Student: The target is large ribosomal subunit protein uL29 from a Planctomycetota bacterium.

Target sequence: MTFDALRGQPEKELQAKQNQLAQENFKAQFTTEAMTPQRGTEIRNRRRELARIRTVLEGRKALERAKAEEQTIEGKLKLLGKPHEGDQAQKRSRTKLKNRLSQVKRTIRELDALSKGK

Starting minibinder: SNLSPAEKRADAEDSIDILRGRVNFWKKNGVPVSELERAIERMQEFKEQGQFKEVQELVEEIERNMERASELADELRRAQ

Backbone model:
């Protein structure tokens, strides 16, 4: 199954496929059947599909965590309140948070683009 | 959010530090802060007990009152 097809599937279905393919490869490890070109191809294809599924699932986790961090940073900026003259600690904290927020927003854009492919 | 317990603790620590800095600024400017200081102590206790939802609820409660404290601090500063 291609990345495009996998990216369209719910996480529950991807996890089920991951478990199924891992079981099939585990069972293949203990068989006494002779290695044939067809059997070798099947094992390699299952490993490649497992890697593709892991990539899709890891990308979704990373996007979810980045969005959670964005919300956390926005909450901290709200907690700092409006700028006050003479409060240098507040000013430094605001700058640090705004810089981090910009980085997190870039990460979200990049991860969202990857989840959609080309 | 799906933060880990360690990430939730760090977030709570950051929020408490931010509030302490603001309360210290208000205190220097003559704003009465005893209730806010007690609330910060409760947040520290909740954080140490791993009760991060309760920390966030106190942060939100304090946040609703922060604009007034900031305005009072600015007025008192200008009067000096």
């Amino acid at each position: 199954m291609t990345f495009d097809a996998l990216r369209g599937q719910p996480e529950k279905e991807l996890q089920a496929k991951q478990n199924q393919l891992a079981q099939e490869n585990f069972k293949a490890q203990f068989t006494t059947e002779a290695m044939t070109p067809q059997r070798g191809t099947e094992i390699r294809n299952r490993r490649r599909e497992l890697a593709r599924i892991r990539t899709v699932l890891e990308g979704r986790k990373a996007l979810e965590r980045a969005k959670a961090e964005e919300q956390t940073i926005e909450g901290k900026l709200k907690l700092l309140g409006k700028p006050h003259e003479g409060d240098q600690a507040q000013k430094r904290s605001r700058t640090k948070l705004k810089n981090r927020l910009s980085q997190v927003k870039r990460t979200i854009r990049e991860l969202d683009a990857l989840s959609k492919g080309k | 959010s799906n933060l880990s317990p360690a990430e939730k603790r760090a977030d709570a620590e950051d929020s408490i530090d931010i509030l302490r800095g603001r309360v210290n600024f208000w205190k220097k400017n003559g704003v009465p802060v005893s209730e806010l200081e007690r609330a910060i102590e409760r947040m520290q206790e909740f954080k140490e007990q791993g009760q991060f939802k309760e920390v966030q609820e106190l942060v939100e409660e304090i946040e609703r009152n922060m604009e007034r404290a900031s305005e009072l601090a600015d007025e008192l500063r200008r009067a000096q």

Tutor: All the structures and outcomes here are computed predictions, and none has been tested by experiment.

Student: Assume the first round introduces F25Y and E67D. Is binding predicted to drop?

Tutor: Yes, it's predicted to drop. In the parent, F25 rests against target H84 and D87, and E67 forms a salt bridge with target K82. The edits add a hydroxyl to the ring and shorten the acid. The variant has no reliable placement on the target, and either edit could be responsible.

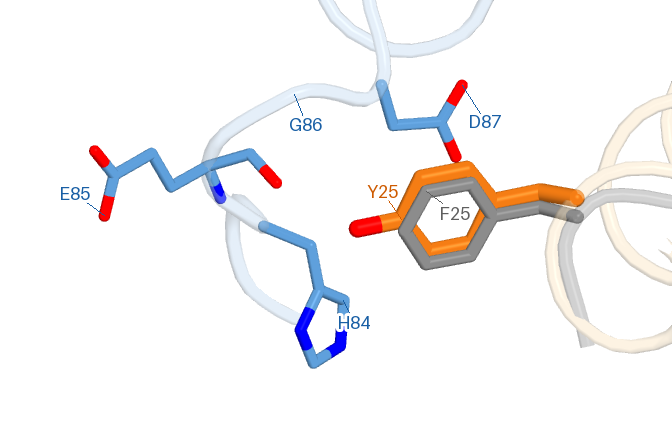
F25Y overlaid on the parent's pose near target H84, E85, G86 and D87, with the old side chain gray, the new one orange and target residues blue. Here and below, any dashes link polar atoms that lie close in one sampled model; some don't hold up in repeat predictions, and the text doesn't count them.

Student: Could R22K with D74F weaken the interaction?

Tutor: Yes, it likely does. The parent's R22 hydrogen-bonds to the backbone of target L79 and L80, while its D74 hydrogen-bonds to target H84. Lysine offers fewer hydrogen-bonding options than arginine, and phenylalanine's ring cannot replace the acid's bond. Both may matter, but no dependable pose emerges to show how.

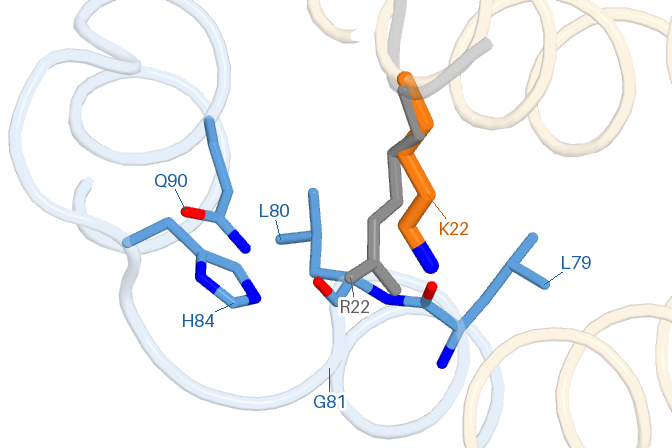
R22K overlaid on the parent's pose near target L79, L80 and H84.

Student: Does a variant with R22K and F25M hold onto the target as well as before?

Tutor: No, it's predicted to hold less well, and its position is uncertain. Lysine keeps the charge of R22 without its flat, branched tip, and a flexible methionine replaces the ring lying against target H84 and D87. We can't separate their effects.

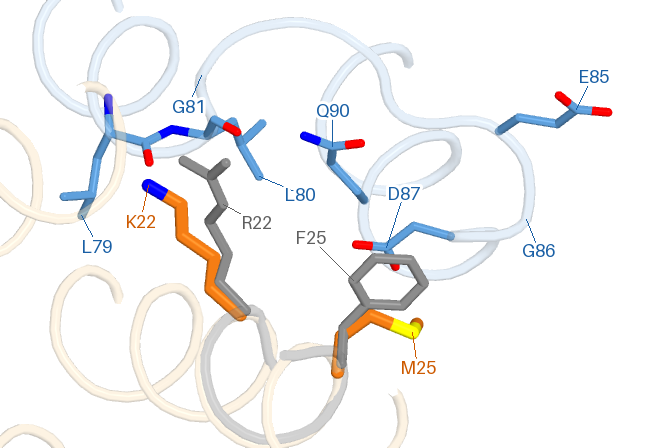
R22K and F25M overlaid on the parent's pose near target L79, L80, G86 and D87.

Student: Does R22L on its own strengthen binding?

Tutor: No, predicted binding gets weaker, with no settled pose. Leucine might preserve the arginine's packing against target L80, but its side chain cannot donate hydrogen bonds to the target's backbone. This suggests that the position needs more than a greasy surface.

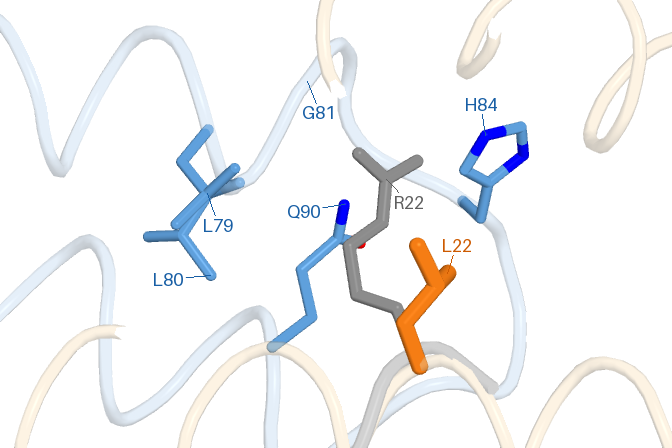
R22L overlaid on the parent's pose near target L79, L80 and G81.

Student: Does the D14E variant bind more tightly than the parent?

Tutor: Yes, it's predicted to bind more tightly. D14 packs against target K76 and forms a salt bridge with it. Glutamate, one carbon longer, keeps both interactions and also reaches target R100. Elsewhere, a backbone hydrogen bond appears between binder D11 and target K76, while binder E67 loses its bridge to target K82. The extra reach plausibly suits this basic patch, and the variant becomes the parent.

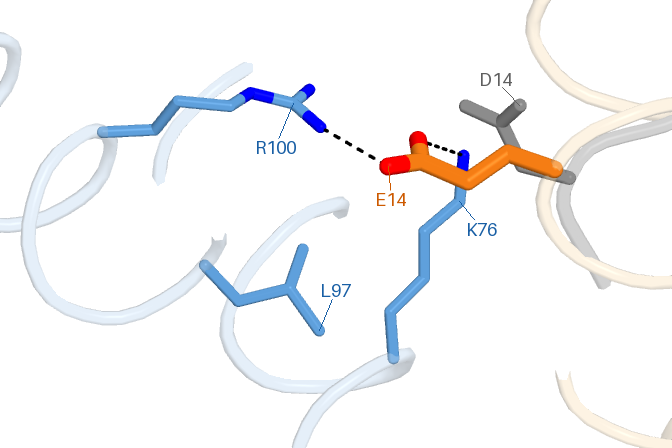
D14E beside target K76, L97 and R100.

Student: Assume E14D and N65H are introduced. Is binding predicted to drop?

Tutor: Yes, it's predicted to drop. Going back to aspartate loses the bridge to target R100, along with the backbone bond between binder D11 and target K76. Binder position 65 has no lasting target contact with either side chain. The result fits the previous round, though N65H may contribute.

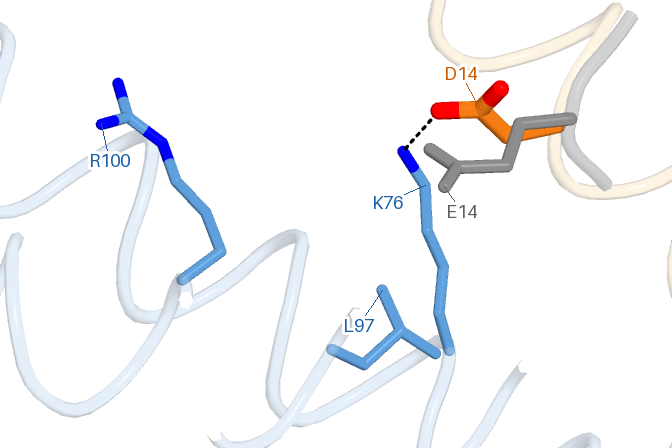
E14D beside target K76, L97 and R100.

Student: Could D11E with G50F weaken the interaction?

Tutor: Unlikely; it should stay similar. E11 keeps the aspartate's interactions with target K76 and adds a salt bridge to target R100. Binder position 50, in a loop, stays out of contact. Perhaps the new bridge adds little because binder E14 already engages that arginine. The parent stays.

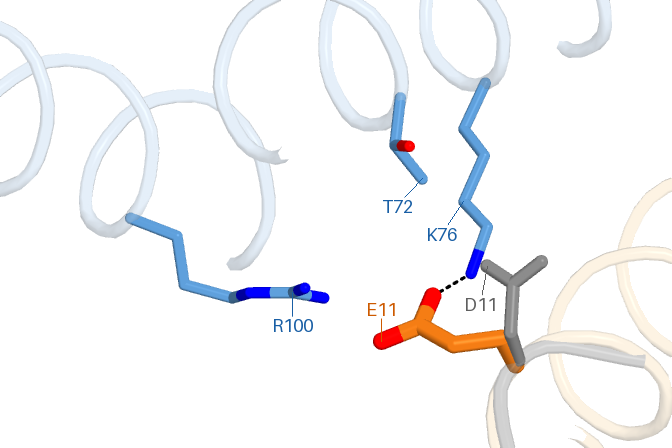
D11E beside target T72, K76 and R100.

Student: Does the S15G variant hold on as well as before?

Tutor: No, it's predicted to hold far less well, with no trustworthy pose. S15 only grazes target K76 and L79, so its contacts hardly explain the size of the loss. Glycine favors helices poorly and may loosen the binder's first helix, which carries much of the interface.

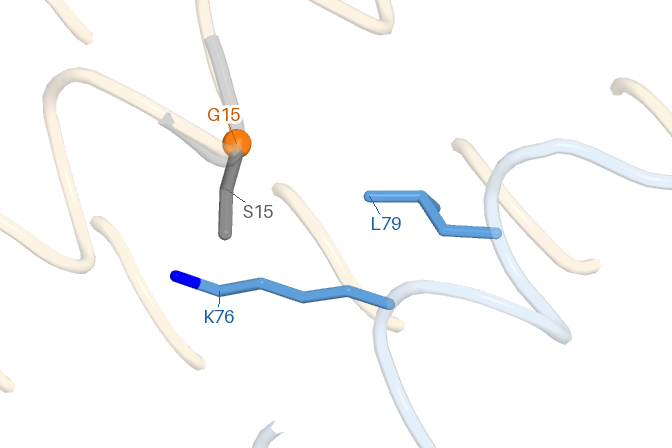
S15G overlaid on the parent's pose near target K76 and L79.

Student: Do E7Q and L19Y strengthen binding?

Tutor: No, predicted binding gets much weaker, and the binder finds no clear placement. In this parent, E7 makes no persistent target contact, whereas L19 packs against target L79. A bulky tyrosine crowding that leucine is a reasonable suspect, but neither edit appears alone.

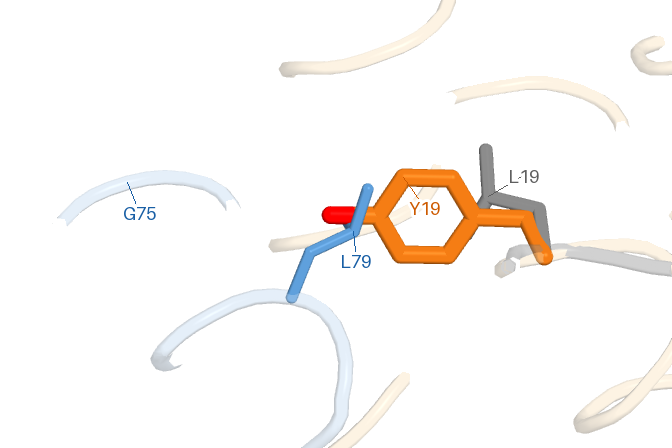
L19Y overlaid on the parent's pose near target G75 and L79.

Student: Does the E63L variant bind more tightly than the parent?

Tutor: No, less tightly, by prediction. E63, on the binder's third helix, lies against target L79, and leucine touches both that residue and target K78. Binder D74 gains a salt bridge to target K82, but the backbone bond from binder D11 to target K76 disappears. An acid may suit this lysine-rich edge better, although the contacts don't settle it.

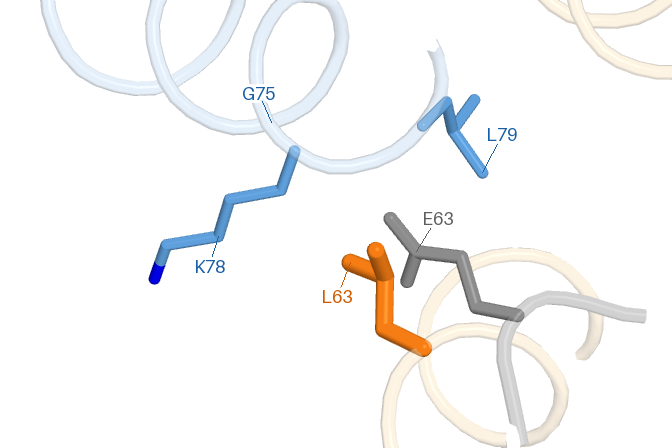
E63L beside target G75, K78 and L79.

Student: Assume W26F is introduced. Is binding predicted to drop?

Tutor: No, it's predicted to rise. Neither ring makes steady contact with the target, so the effect is presumably indirect. Binder R22 gains a salt bridge to target D87 while giving up its bond to the backbone of target L79. Binder E63 gains a bridge to target K78, and binder M66 leaves target L79. The smaller ring may let its neighbors settle differently. This becomes the parent.

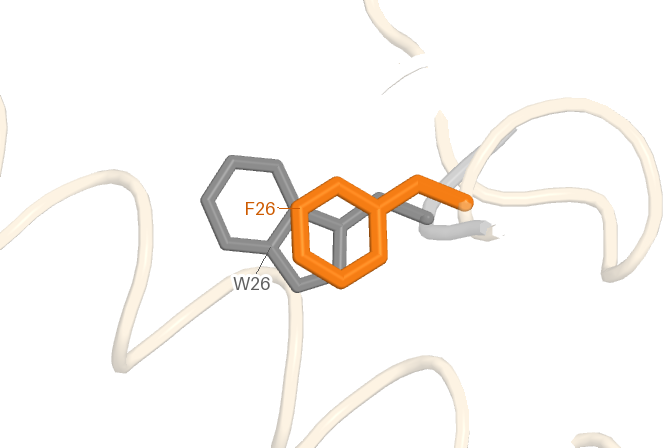
W26F, with no target residue close enough to be drawn.

Student: Could L3K with A73V weaken the interaction?

Tutor: Unlikely; they should strengthen it. In the binder's opening loop, L3 only brushes target R65, whereas K3 hydrogen-bonds to target T72. On the third helix, A73 has no steady contact, but the larger valine reaches target H84. Binder R22 also gains a bond to the backbone of target K82, and binder F25 adds packing on target G86.

There are costs: binder N2 leaves target R65, binder S70 loses its bond to target H84, and binder D11 comes near the like charge of target E69. Both edits carry forward, and neither can take the credit alone.

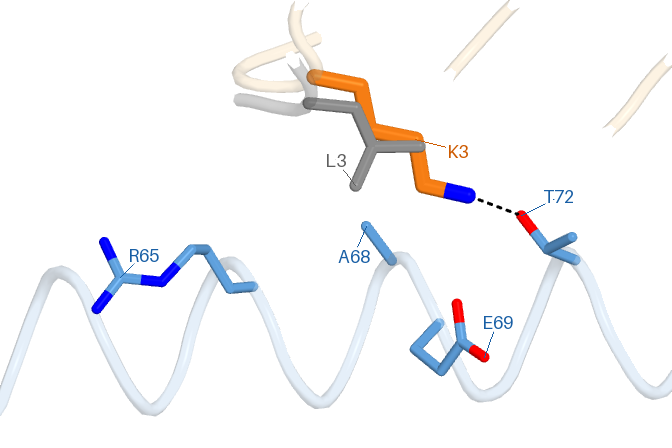
L3K beside target R65, A68, E69 and T72.

Student: Does the R22Y variant hold on as well as before?

Tutor: No, its predicted hold is far weaker, with no reliable pose. By now R22 hydrogen-bonds to the backbone of target L80 and K82 and to target H84. It also pairs with target D87 and packs against target Q90. A neutral ring with one hydroxyl is unlikely to replace that network.

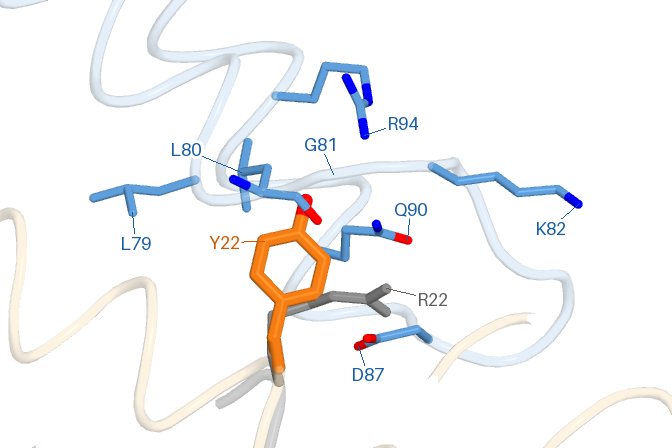
R22Y overlaid on the parent's pose near target L80, K82, D87 and Q90.

Student: Does I18F strengthen binding?

Tutor: No, predicted binding gets much weaker. I18 nestles against target K76, L79 and L80. Phenylalanine keeps K76 but trades the two leucines for target S93 and L97. Binder S70 picks up contact with target K82, but binder R22 loses its hydrogen bonds to target L80, K82 and H84. The ring seems too large for the spot, disturbing the arginine one helical turn away.

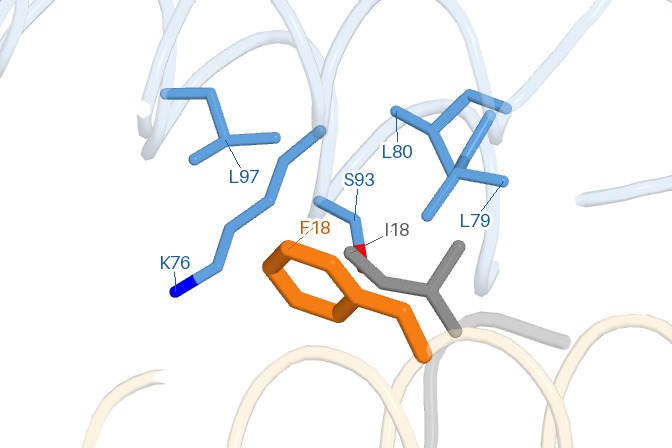
I18F beside target K76, L79, L80, S93 and L97.

Student: Does a variant with R42K and I62H bind more tightly than the parent?

Tutor: No, it's predicted to bind about as tightly. These positions, on the binder's second and third helices, make no sustained target contact before or after. Binder E63 stops packing against target K78, apparently at little cost. The parent stays.

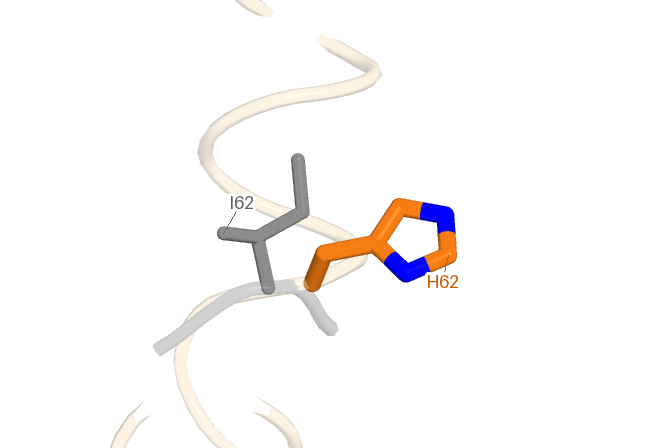
I62H, with no target residue close enough to be drawn.

Student: Assume E14L is introduced. Is binding predicted to drop?

Tutor: No, it's predicted to stay level, so the parent stays. Leucine still packs against target K76 but gives up the salt bridges to it and to target R100. Binder D11 and S15 gain hydrogen bonds with target K76, and D11 is no longer close to target E69. Binder R22 loses its bond to target K82, and binder E63 its packing on target K78.

These changes may cancel out. Charge is evidently dispensable at binder position 14, and glutamate's earlier advantage over aspartate may owe something to its greater bulk.

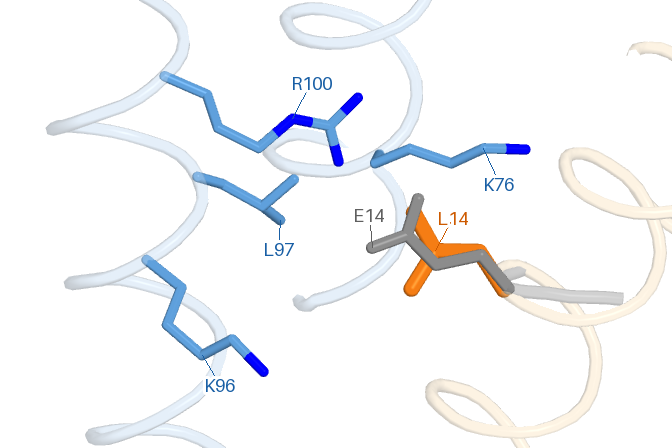
E14L beside target K76, K96, L97 and R100.

Student: Could I18D with R22H weaken the interaction?

Tutor: Yes, it likely weakens it greatly, leaving no dependable pose. Aspartate puts a charge where I18 meets target L79 and L80. Histidine is shorter than R22 and mostly neutral, so it probably cannot span the target's backbone and D87. Either edit could be enough.

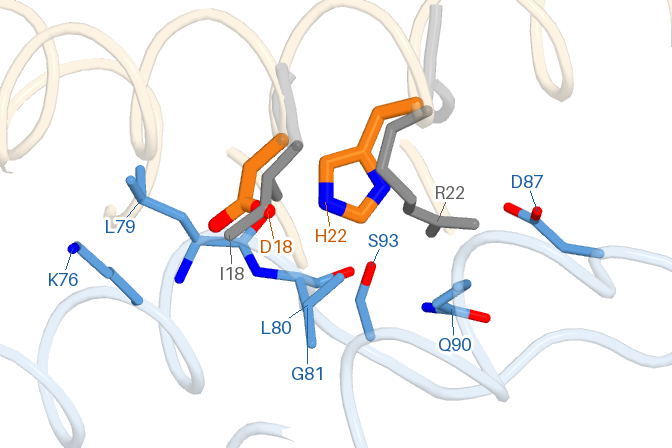
R22H and I18D overlaid on the parent's pose near target L79, L80, D87 and Q90.

Student: Does the S15V variant hold on as well as before?

Tutor: Yes, about as well, by prediction. Valine turns the serine's light touch on target K76 and L79 into real packing. However, binder R22 loses its bond to the backbone of target K82, and binder E63 stops packing on target K78. Together with the glycine result, this suggests the position needs a side chain, though not necessarily a hydroxyl. The parent stays.

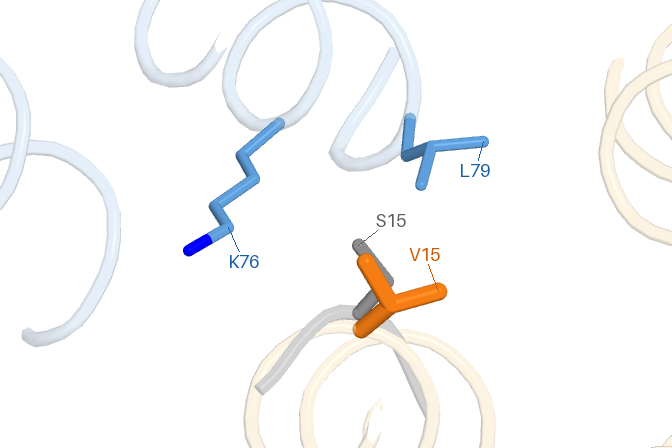
S15V beside target K76 and L79.

Student: Does R77H strengthen binding?

Tutor: No, predicted binding stays about the same. R77, late in the binder's third helix, hydrogen-bonds to the backbone of target E85. Histidine makes no steady contact, while binder S70 gains packing on target K82. That peripheral bond seems expendable, and the parent stays.

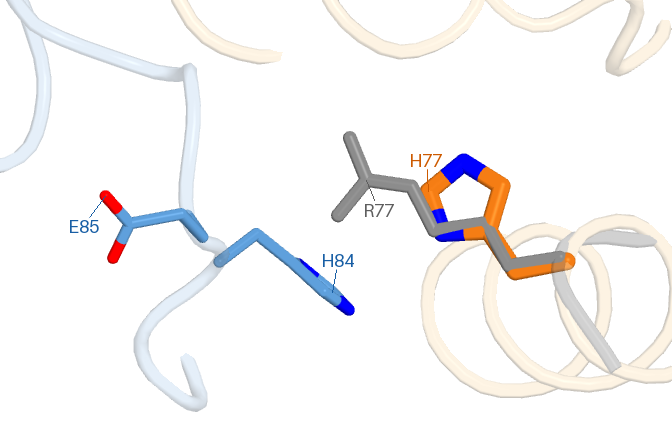
R77H beside target H84 and E85.

Student: Which design comes out best overall?

Tutor: The one carrying L3K, D14E, W26F and A73V. It is predicted to bind far better than the starting design, with a confidently modelled interface.

Final sequence: SNKSPAEKRADAEESIDILRGRVNFFKKNGVPVSELERAIERMQEFKEQGQFKEVQELVEEIERNMERASELVDELRRAQ

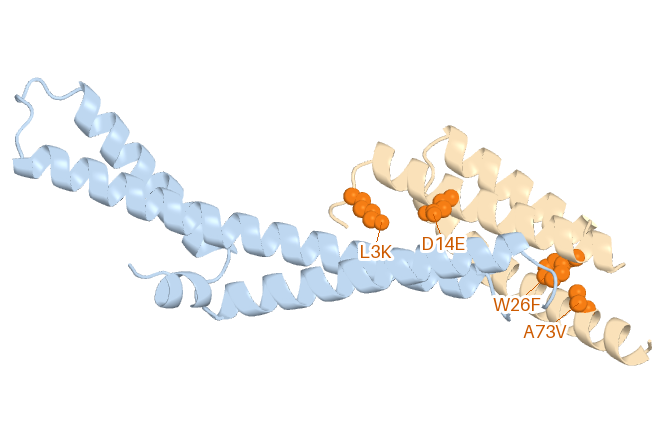
The whole final complex, with the target pale blue, the binder pale orange and side chains that differ from the start as orange spheres.

Student: What does this target want from a binder?

Tutor: The predictions favor a binder that covers the target's helix from K76 to L80 and grips the following loop through D87. At the center, they favor a compact hydrophobic side chain like isoleucine at binder position 18, and arginine at 22 to bond with the target's backbone, H84 and D87. Binder L19 and F25 supply neighboring packing and are worth keeping, although their edits come only in pairs.

Around that center, acids at binder positions 11, 14 and 63 suit target K76, R100 and K78, though leucine does about as well at 14. Binder D74 engages target K82 and H84. The predictions also favor phenylalanine over tryptophan at binder position 26, and K3 together with V73. Binder position 15 accepts serine or valine, and 77 tolerates histidine.

They argue against replacing binder R22, or giving the binder a large ring at 18, glycine at 15, aspartate at 14 or leucine at 63. An added contact is no guarantee of better predicted binding, especially when it comes at the expense of the hydrogen bonds around binder R22.